A binder for this site on an adhesin from Vibrio faces a mixed chemical problem. The surface, built from strands and loops, sets aromatic rings among lysines and glutamates, so the binder must cover greasy patches while accommodating charges of both signs. Here a 78-residue helical minibinder is altered by one or two swaps at a time, and each variant is compared with the working design, the best one so far. All structures and outcomes are computed, and none has been measured.

The target sequence is: MNKVKKIKNKVLLLVATIVSIPCSYANEFLTEDFYLTCTDTTFSKKEMISKVGSKINISGYGKTETNTIKSYMPLGKDGVLFFLEEEDGYNSSQKRLRSVTIEPLSGEIRIGYNIATIFKDSGNLLETYHKDYMDCR

The starting binder is: NLLLKLAIKKHAGRSAEEVTEIIAAILKKNGISDYQIRHFKKEARSFPDEPGKVIKMFFDIFDDDPAFDNMVKDLLAA

Backbone model:
């Protein structure tokens, strides 16, 4: 179960938001900030994954990676693929492409973090890195 | 953590890359999978000028591994 800001009185919030409810019910991960604690599948250790405004934060192992969302694409009914701001790779001849997938499945949230490093002039792939997260809550 | 401080001091003259490779060799010697070693090295690239943080990351990731005590012993002896 993902953590959403608790509304002190759900009936009161519902009344307050009924008039202004947008037609964006379909994807809370796109429209809402969230804060999830997930289990990294490589080391079975906890990491925090959050979205605050247009920023995705991934925190663990004494570091925080923060990336700006540049665009997105729906994944099925309730999921989302975020494309993150590009940056240089190991040097200025390379580009690093980052994405985050969020997939709610039967009350469980699964997250993928993907990085591809390519050569700018050819578009050829240099390397990829992928992290899977499960038990996000 | 006294052992963490000692390990950082032991390797203070080494680059983050050198420390990463020393730890990778210790991981391999102690039966850590090549898959996990590759991921450790990728994560360590977040600390290219901070060998102490690479060592701390090793402690944070592997502190519950049954071989951890031997790996720390190897790290202090390297």
């Amino acid at each position: 179960m993902n953590k959403v800001k608790k509304i002190k009185n759900k009936v009161l919030l519902l009344v307050a938001t009924i008039v202004s409810i947008p037609c964006s019910y379909a994807n809370e991960f796109l429209t809402e900030d969230f804060y999830l604690t997930c289990t990294d599948t490589t080391f079975s250790k906890k990491e925090m994954i959050s979205k605050v405004g247009s920023k995705i934060n991934i925190s663990g192992y004494g570091k925080t990676e923060t990336n700006t969302i540049k665009s997105y694409m729906p994944l099925g009914k309730d999921g989302v693929l975020f494309f993150l701001e590009e940056e240089d790779g190991y040097n200025s001849s390379q580009k690093r492409l980052r994405s985050v997938t969020i997939e709610p499945l039967s009350g469980e949230i699964r997250i993928g973090y993907n990085i591809a490093t390519i050569f700018k002039d050819s578009g050829n792939l240099l390397e990829t890195y992928h992290k899977d997260y499960m038990d996000c809550r | 953590n006294l052992l963490l401080k000692l390990a950082i001091k032991k390797h203070a003259g080494r680059s983050a890359e050198e420390v990463t490779e020393i730890i990778a060799a210790i991981l391999k010697k102690n039966g850590i999978s090549d898959y996990q070693i590759r991921h450790f090295k990728k994560e360590a690239r977040s600390f290219p000028d901070e060998p102490g943080k690479v060592i701390k990351m090793f402690f944070d990731i592997f502190d519950d591994d049954p071989a951890f005590d031997n790996m720390v012993k190897d790290l202090l002896a390297a």

The binder meets the target with helix 3, helix 4 and the loops that follow them. Swapped residues always belong to the binder, and target residues are labelled as such.

Q: What happens when Leu6 to Arg is made in helix 1?

A: The swap is predicted to stabilize the complex, and Arg6 enters the working design. Neither side chain makes a steady contact with the target, so the interface offers no explanation. An indirect effect on the binder's surface or fold is possible.

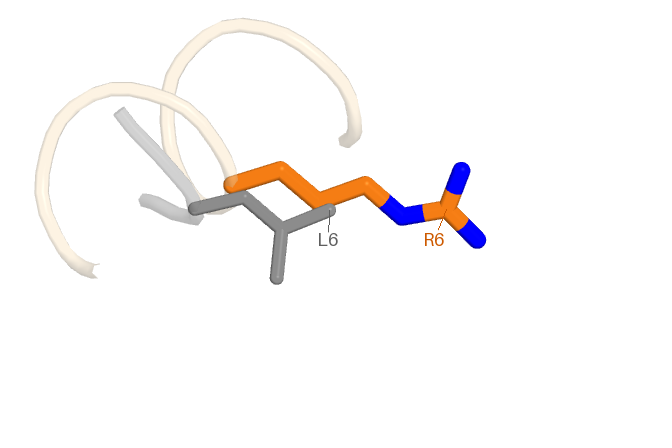
Leu6 to Arg, with no target residue near enough to draw; close-ups show the old side chain in gray, the new in orange and target residues in blue. In every panel, a dashed line is a polar contact in that particular model; the description keeps to bonds found in a majority of the models.

Q: How does Glu43 to Arg in helix 3 fare with Phe47 to Leu in the next loop?

A: The pair underperforms badly in silico, and no reliable binding arrangement emerges. Glu43 forms salt bridges with target Lys63 and Lys131 and both hydrogen-bonds to and rests on target Tyr129, although it lies near target Glu65. Arginine would bring a positive charge to those lysines, a likely penalty. Phe47 also lies against target Lys63, so either swap could contribute.

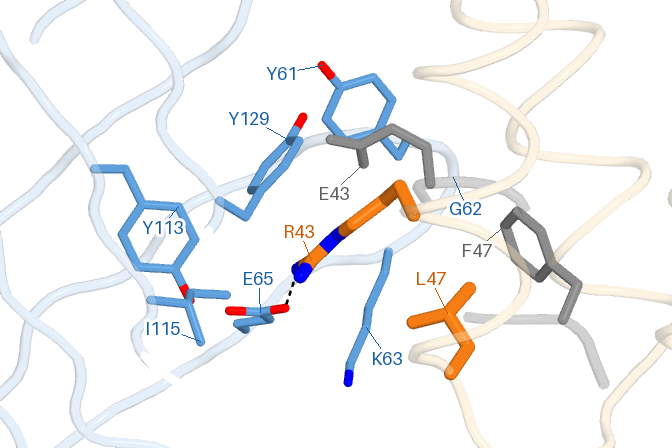
Glu43 to Arg and Phe47 to Leu, with target Tyr61, Lys63, Glu65 and Tyr129 among the residues drawn.

Q: What about His39 to Phe with Lys42 to Glu, both in helix 3?

A: This variant is computed to be strongly unfavorable. Phe39 keeps the histidine's contacts with target Thr42 and Phe43 but trades target Tyr129 for Tyr61 and Lys131. Glu42 still touches target Tyr129, but the salt bridge to target Glu127 becomes a meeting of like charges. Binder Arg38 picks up that bridge, while Glu43 loses its packing on target Tyr129 and Ser46 its hydrogen bond to target Lys63. Repulsion and a larger ring are both plausible causes.

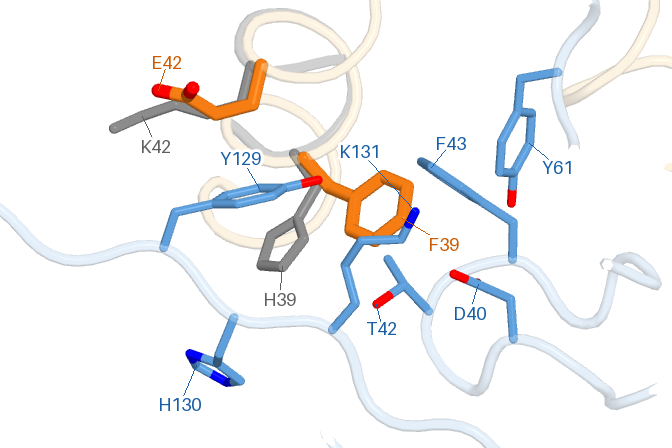
His39 to Phe and Lys42 to Glu beside target Thr42, Phe43, Tyr61, Tyr129 and Lys131.

Q: What does Ser46 to Gly do in helix 3?

A: Predicted stability is essentially unchanged, and Ser46 stays. Serine hydrogen-bonds to target Lys63 and lies against it, whereas glycine hardly reaches it. Binder Arg38 meanwhile gains a hydrogen bond to the backbone of target Thr128. The serine's contact may be worth little, or the new bond may offset its loss.

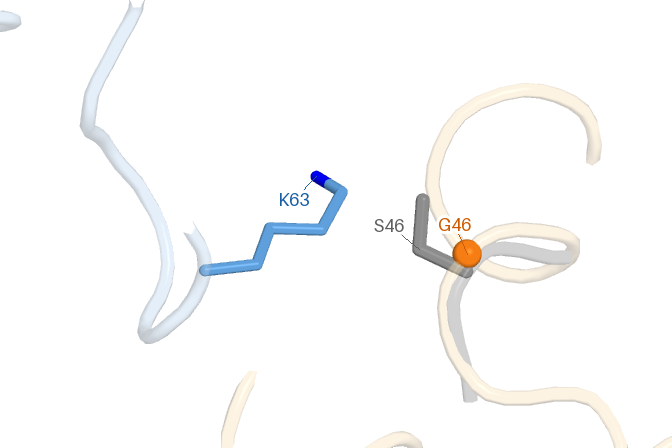
Ser46 to Gly next to target Lys63.

Q: How does the complex respond to Gln36 to Phe in helix 3?

A: The swap is predicted to destabilize it severely, leaving no trustworthy docked structure. Gln36 hydrogen-bonds to the backbone of target Thr42 and sits against target Phe43. A phenyl ring cannot make that bond and is bulkier, which suggests that this spot needs a polar group that fits against the target's loop.

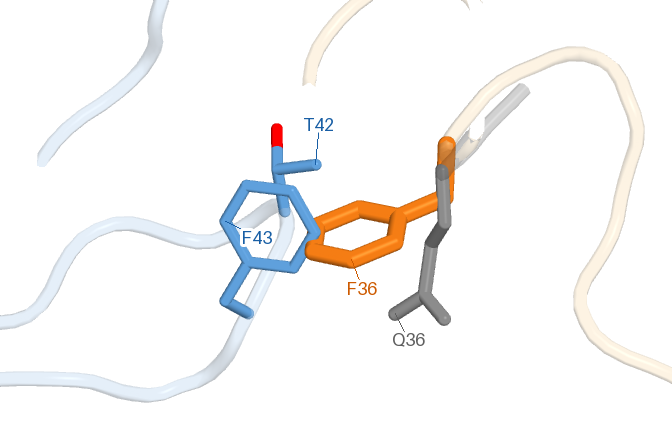
Gln36 to Phe, laid onto the earlier design's pose, with target Thr42 and Phe43.

Q: What follows from Tyr35 to Gln and Glu43 to Met, both in helix 3?

A: The variant falls far behind in silico and has no dependable placement on the target. Glutamine removes the ring that covers target Thr42, and methionine cannot form salt bridges with target Lys63 and Lys131. Both variants lacking Glu43 do poorly, which hints that the acid matters, but each carries a second swap.

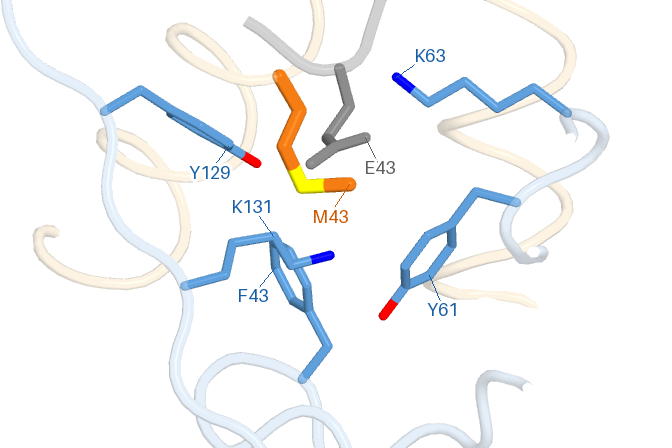
Glu43 to Met among target Phe43, Tyr61, Lys63, Tyr129 and Lys131.

Q: What is the effect of Asp60 to Ile in helix 4?

A: It is computed to be highly unfavorable, and the binder's position becomes uncertain. Asp60 makes a backbone hydrogen bond with target Lys45, which isoleucine could in principle keep, so the contact alone does not explain the result. A branched, greasy side chain may suit this end of the helix, near a target lysine, less well than an acid.

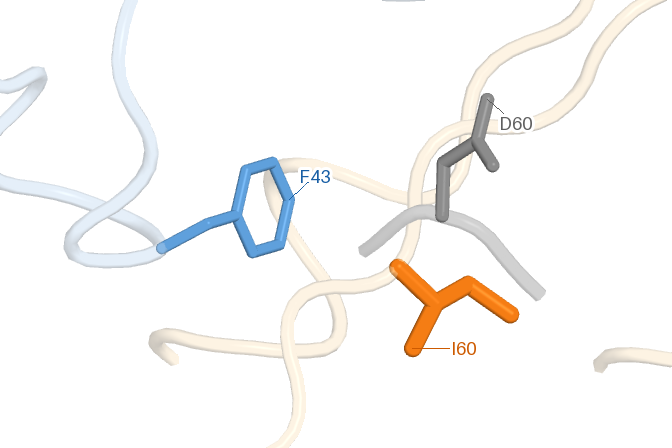
Asp60 to Ile, laid onto the earlier design's pose, near target Phe43.

Q: How do Ile61 to Val in helix 4 and Asp63 to Glu in the following loop perform?

A: Together they underperform by a wide margin in silico. Val61 still touches target Phe43 and Tyr61, and Glu63 keeps the salt bridge to target Lys45. With the partners unchanged, the cause is unclear. Valine may fill the space by the rings less fully, or the longer acid may sit less well.

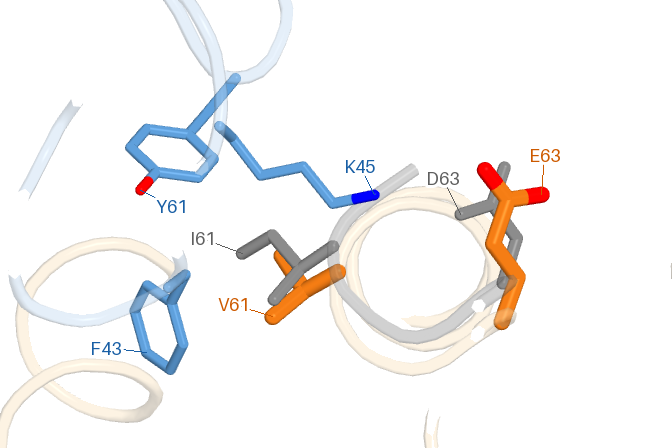
Ile61 to Val and Asp63 to Glu with target Phe43, Lys45 and Tyr61.

Q: And Ile61 to Thr on its own?

A: A large destabilization of the complex is predicted. Isoleucine lies against both target Phe43 and Tyr61, but threonine reaches only Phe43. It is smaller and brings a hydroxyl to an aromatic patch, so this position appears to need a full-sized hydrophobic side chain.

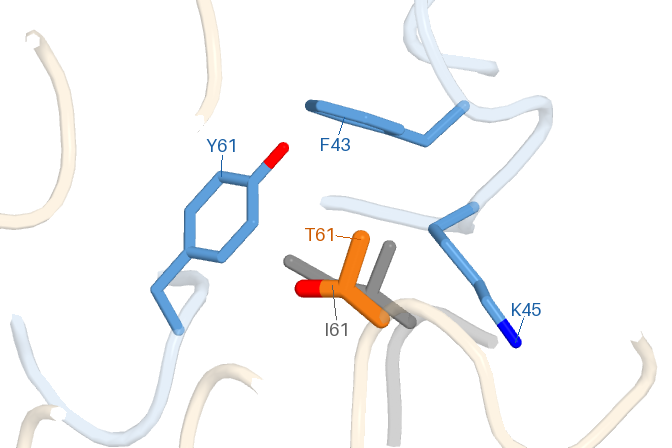
Ile61 to Thr with target Phe43, Lys45 and Tyr61.

Q: What comes of Arg38 to His in helix 3?

A: The swap is computed to be about neutral, and Arg38 remains. Neither the arginine in the working design nor the histidine holds a steady target contact, so there is probably little to gain or lose.

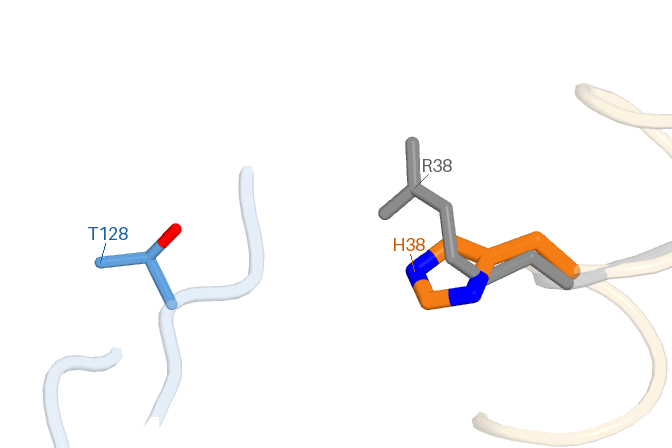
Arg38 to His near target Thr128.

Q: What does Asp64 to Asn do in the loop after helix 4?

A: The variant roughly ties with the working design in silico, and Asp64 is retained. The salt bridge to target Lys45 dwindles to a faint touch. Binder Asp63 also pairs with that lysine in the working design, which may make the second acid dispensable.

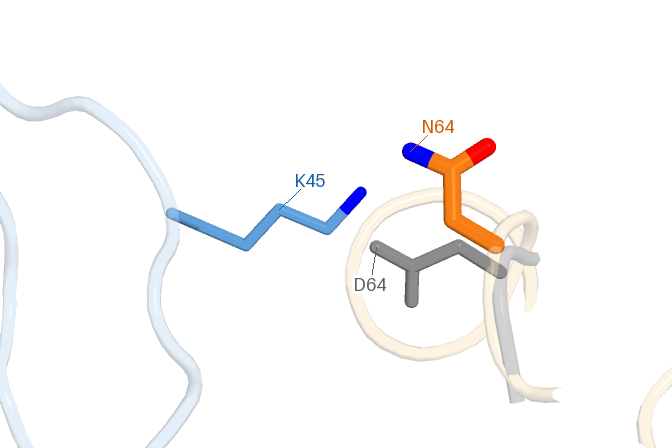
Asp64 to Asn beside target Lys45.

Q: How does Lys42 to His fare in helix 3?

A: It outperforms the working design in silico, so His42 is carried forward alongside Arg6. The salt bridge to target Glu127 disappears, packing on target Tyr129 persists, and binder Arg38 gains a hydrogen bond to the backbone of target Thr128. A compact ring may suit the tyrosine better than a flexible lysine does. The Arg38 bond is unlikely to be the whole reason, since it also appears in the neutral Gly46 variant.

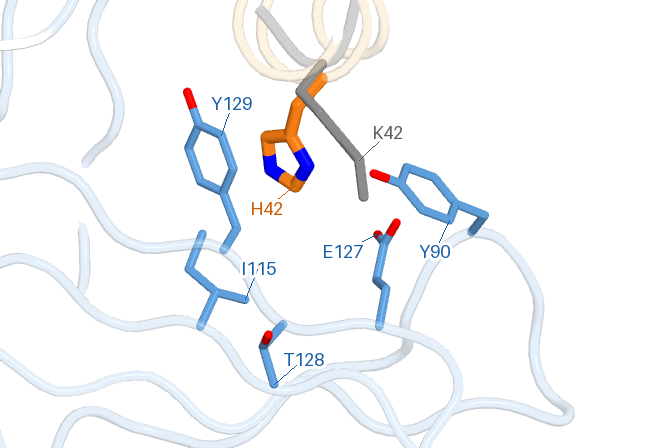
Lys42 to His with target Tyr90, Ile115, Glu127, Thr128 and Tyr129.

Q: What results from Ser46 to Asp in helix 3 with Ile61 to Asn in helix 4?

A: The combination is predicted to destabilize the complex greatly, with no convincing bound arrangement. Asp46 might pair with target Lys63, the serine's partner, but target Glu65 is also nearby. Asn61 puts a polar amide where isoleucine meets target Phe43 and Tyr61. That echoes the threonine result, though the two swaps cannot be separated.

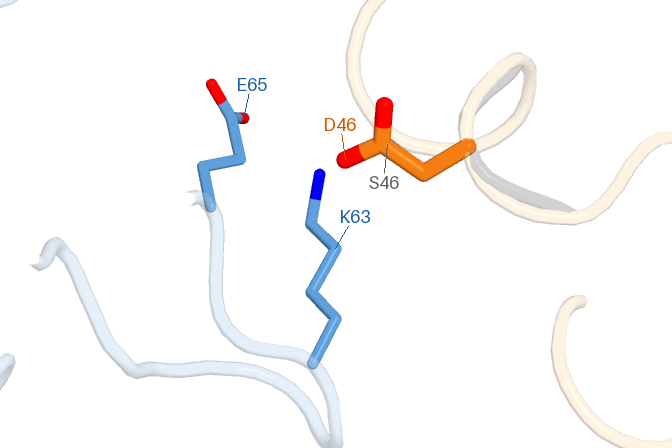
Ser46 to Asp, laid onto the earlier design's pose, with target Lys63 and Glu65.

Q: What about Leu3 to Pro in helix 1 with Asp60 to Glu in helix 4?

A: The pair is computed to be favorable, and both swaps join the working design. Position 3 has no steady target contact before or after. Glu60 keeps the backbone hydrogen bond to target Lys45 and now also lies against target Tyr61. An extra methylene plausibly gives that reach while preserving the charge, but an indirect contribution from proline cannot be excluded.

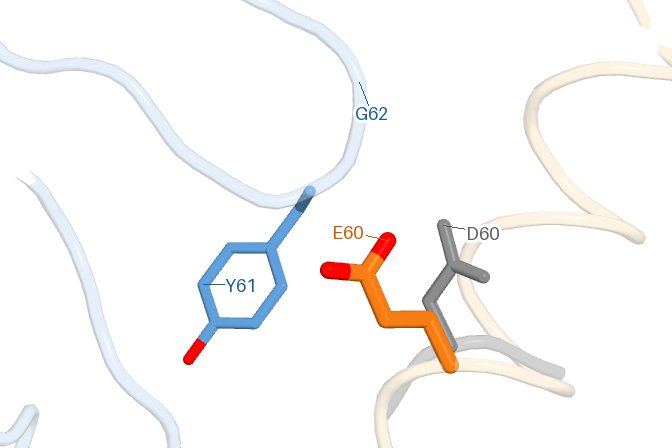
Asp60 to Glu with target Tyr61 and Gly62.

Q: How do Gln36 to Arg and His42 to Leu, both in helix 3, compare?

A: They underperform heavily in silico. Arg36 keeps the bond to the backbone of target Thr42 and the contact with target Phe43, and adds packing on Thr42. Leu42 still touches target Tyr129. However, binder Glu43 now lies near target Asp40 and Glu47, which suggests a shifted binder and new repulsion. Neither swap can be singled out.

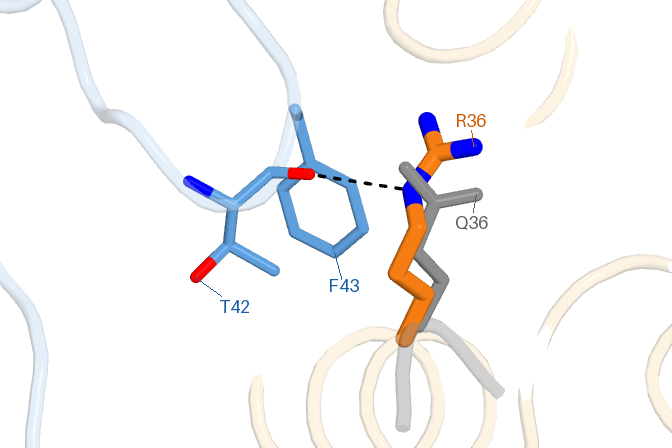
Gln36 to Arg with target Thr42 and Phe43.

Q: What happens with His42 to Asp in helix 3 and Met57 to Leu in helix 4?

A: The result is computed to be very unfavorable. Asp42 still meets target Tyr129 and Leu57 still meets target Tyr61, while binder Glu43 gains contact with that Tyr61 and approaches the like charge of target Glu47. An acid may be unwelcome near target Glu127, as the Glu42 variant hints, or branched leucine may fit less well than pliable methionine.

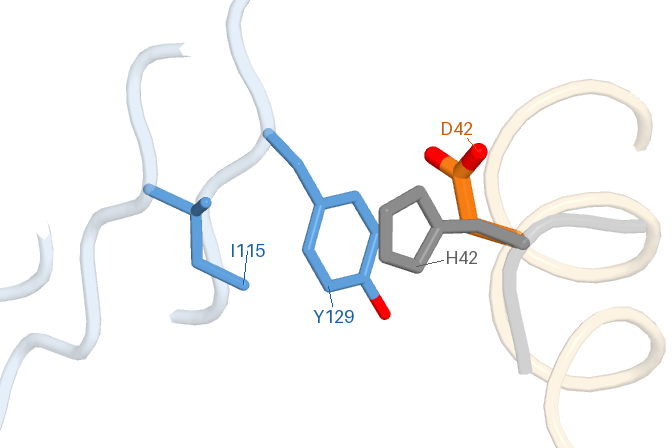
His42 to Asp with target Ile115 and Tyr129.

The best design overall carries Leu3 to Pro, Leu6 to Arg, Lys42 to His and Asp60 to Glu. It far outperforms the starting binder in silico, and its interface is modelled with confidence.

Its sequence is: NLPLKRAIKKHAGRSAEEVTEIIAAILKKNGISDYQIRHFKHEARSFPDEPGKVIKMFFEIFDDDPAFDNMVKDLLAA

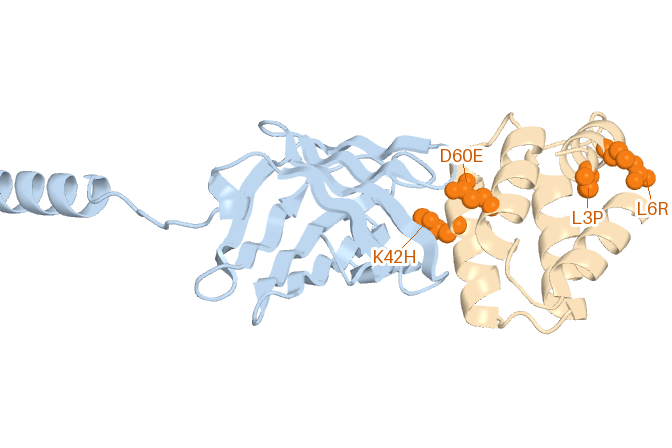
The final complex, with the target in pale blue, the binder in pale orange and the side chains that differ from the start as orange spheres.

The predictions favor a binder that covers the target's aromatic rings and meets its lysines with acids. Binder Ile61 should stay large and hydrophobic against target Phe43 and Tyr61, flanked by Met57 and Phe62. Gln36 supplies a polar bond to the backbone of target Thr42, and histidines at binder positions 39 and 42 lie against target Tyr129. Binder Glu43 pairs with target Lys63 and Lys131, Arg45 with target Glu127, and Asp63 with target Lys45, while Glu60 reaches target Tyr61. The support for His39, Glu43, Met57, Glu60 and Asp63 comes from paired swaps, and Arg45 and Phe62 are untested.

Binder positions 38, 46 and 64 each tolerate the single swap tried there. The predictions argue against phenylalanine at 36, isoleucine at 60 and a small polar residue at 61, and more tentatively against an acid at 42 or the loss of the acid at 43.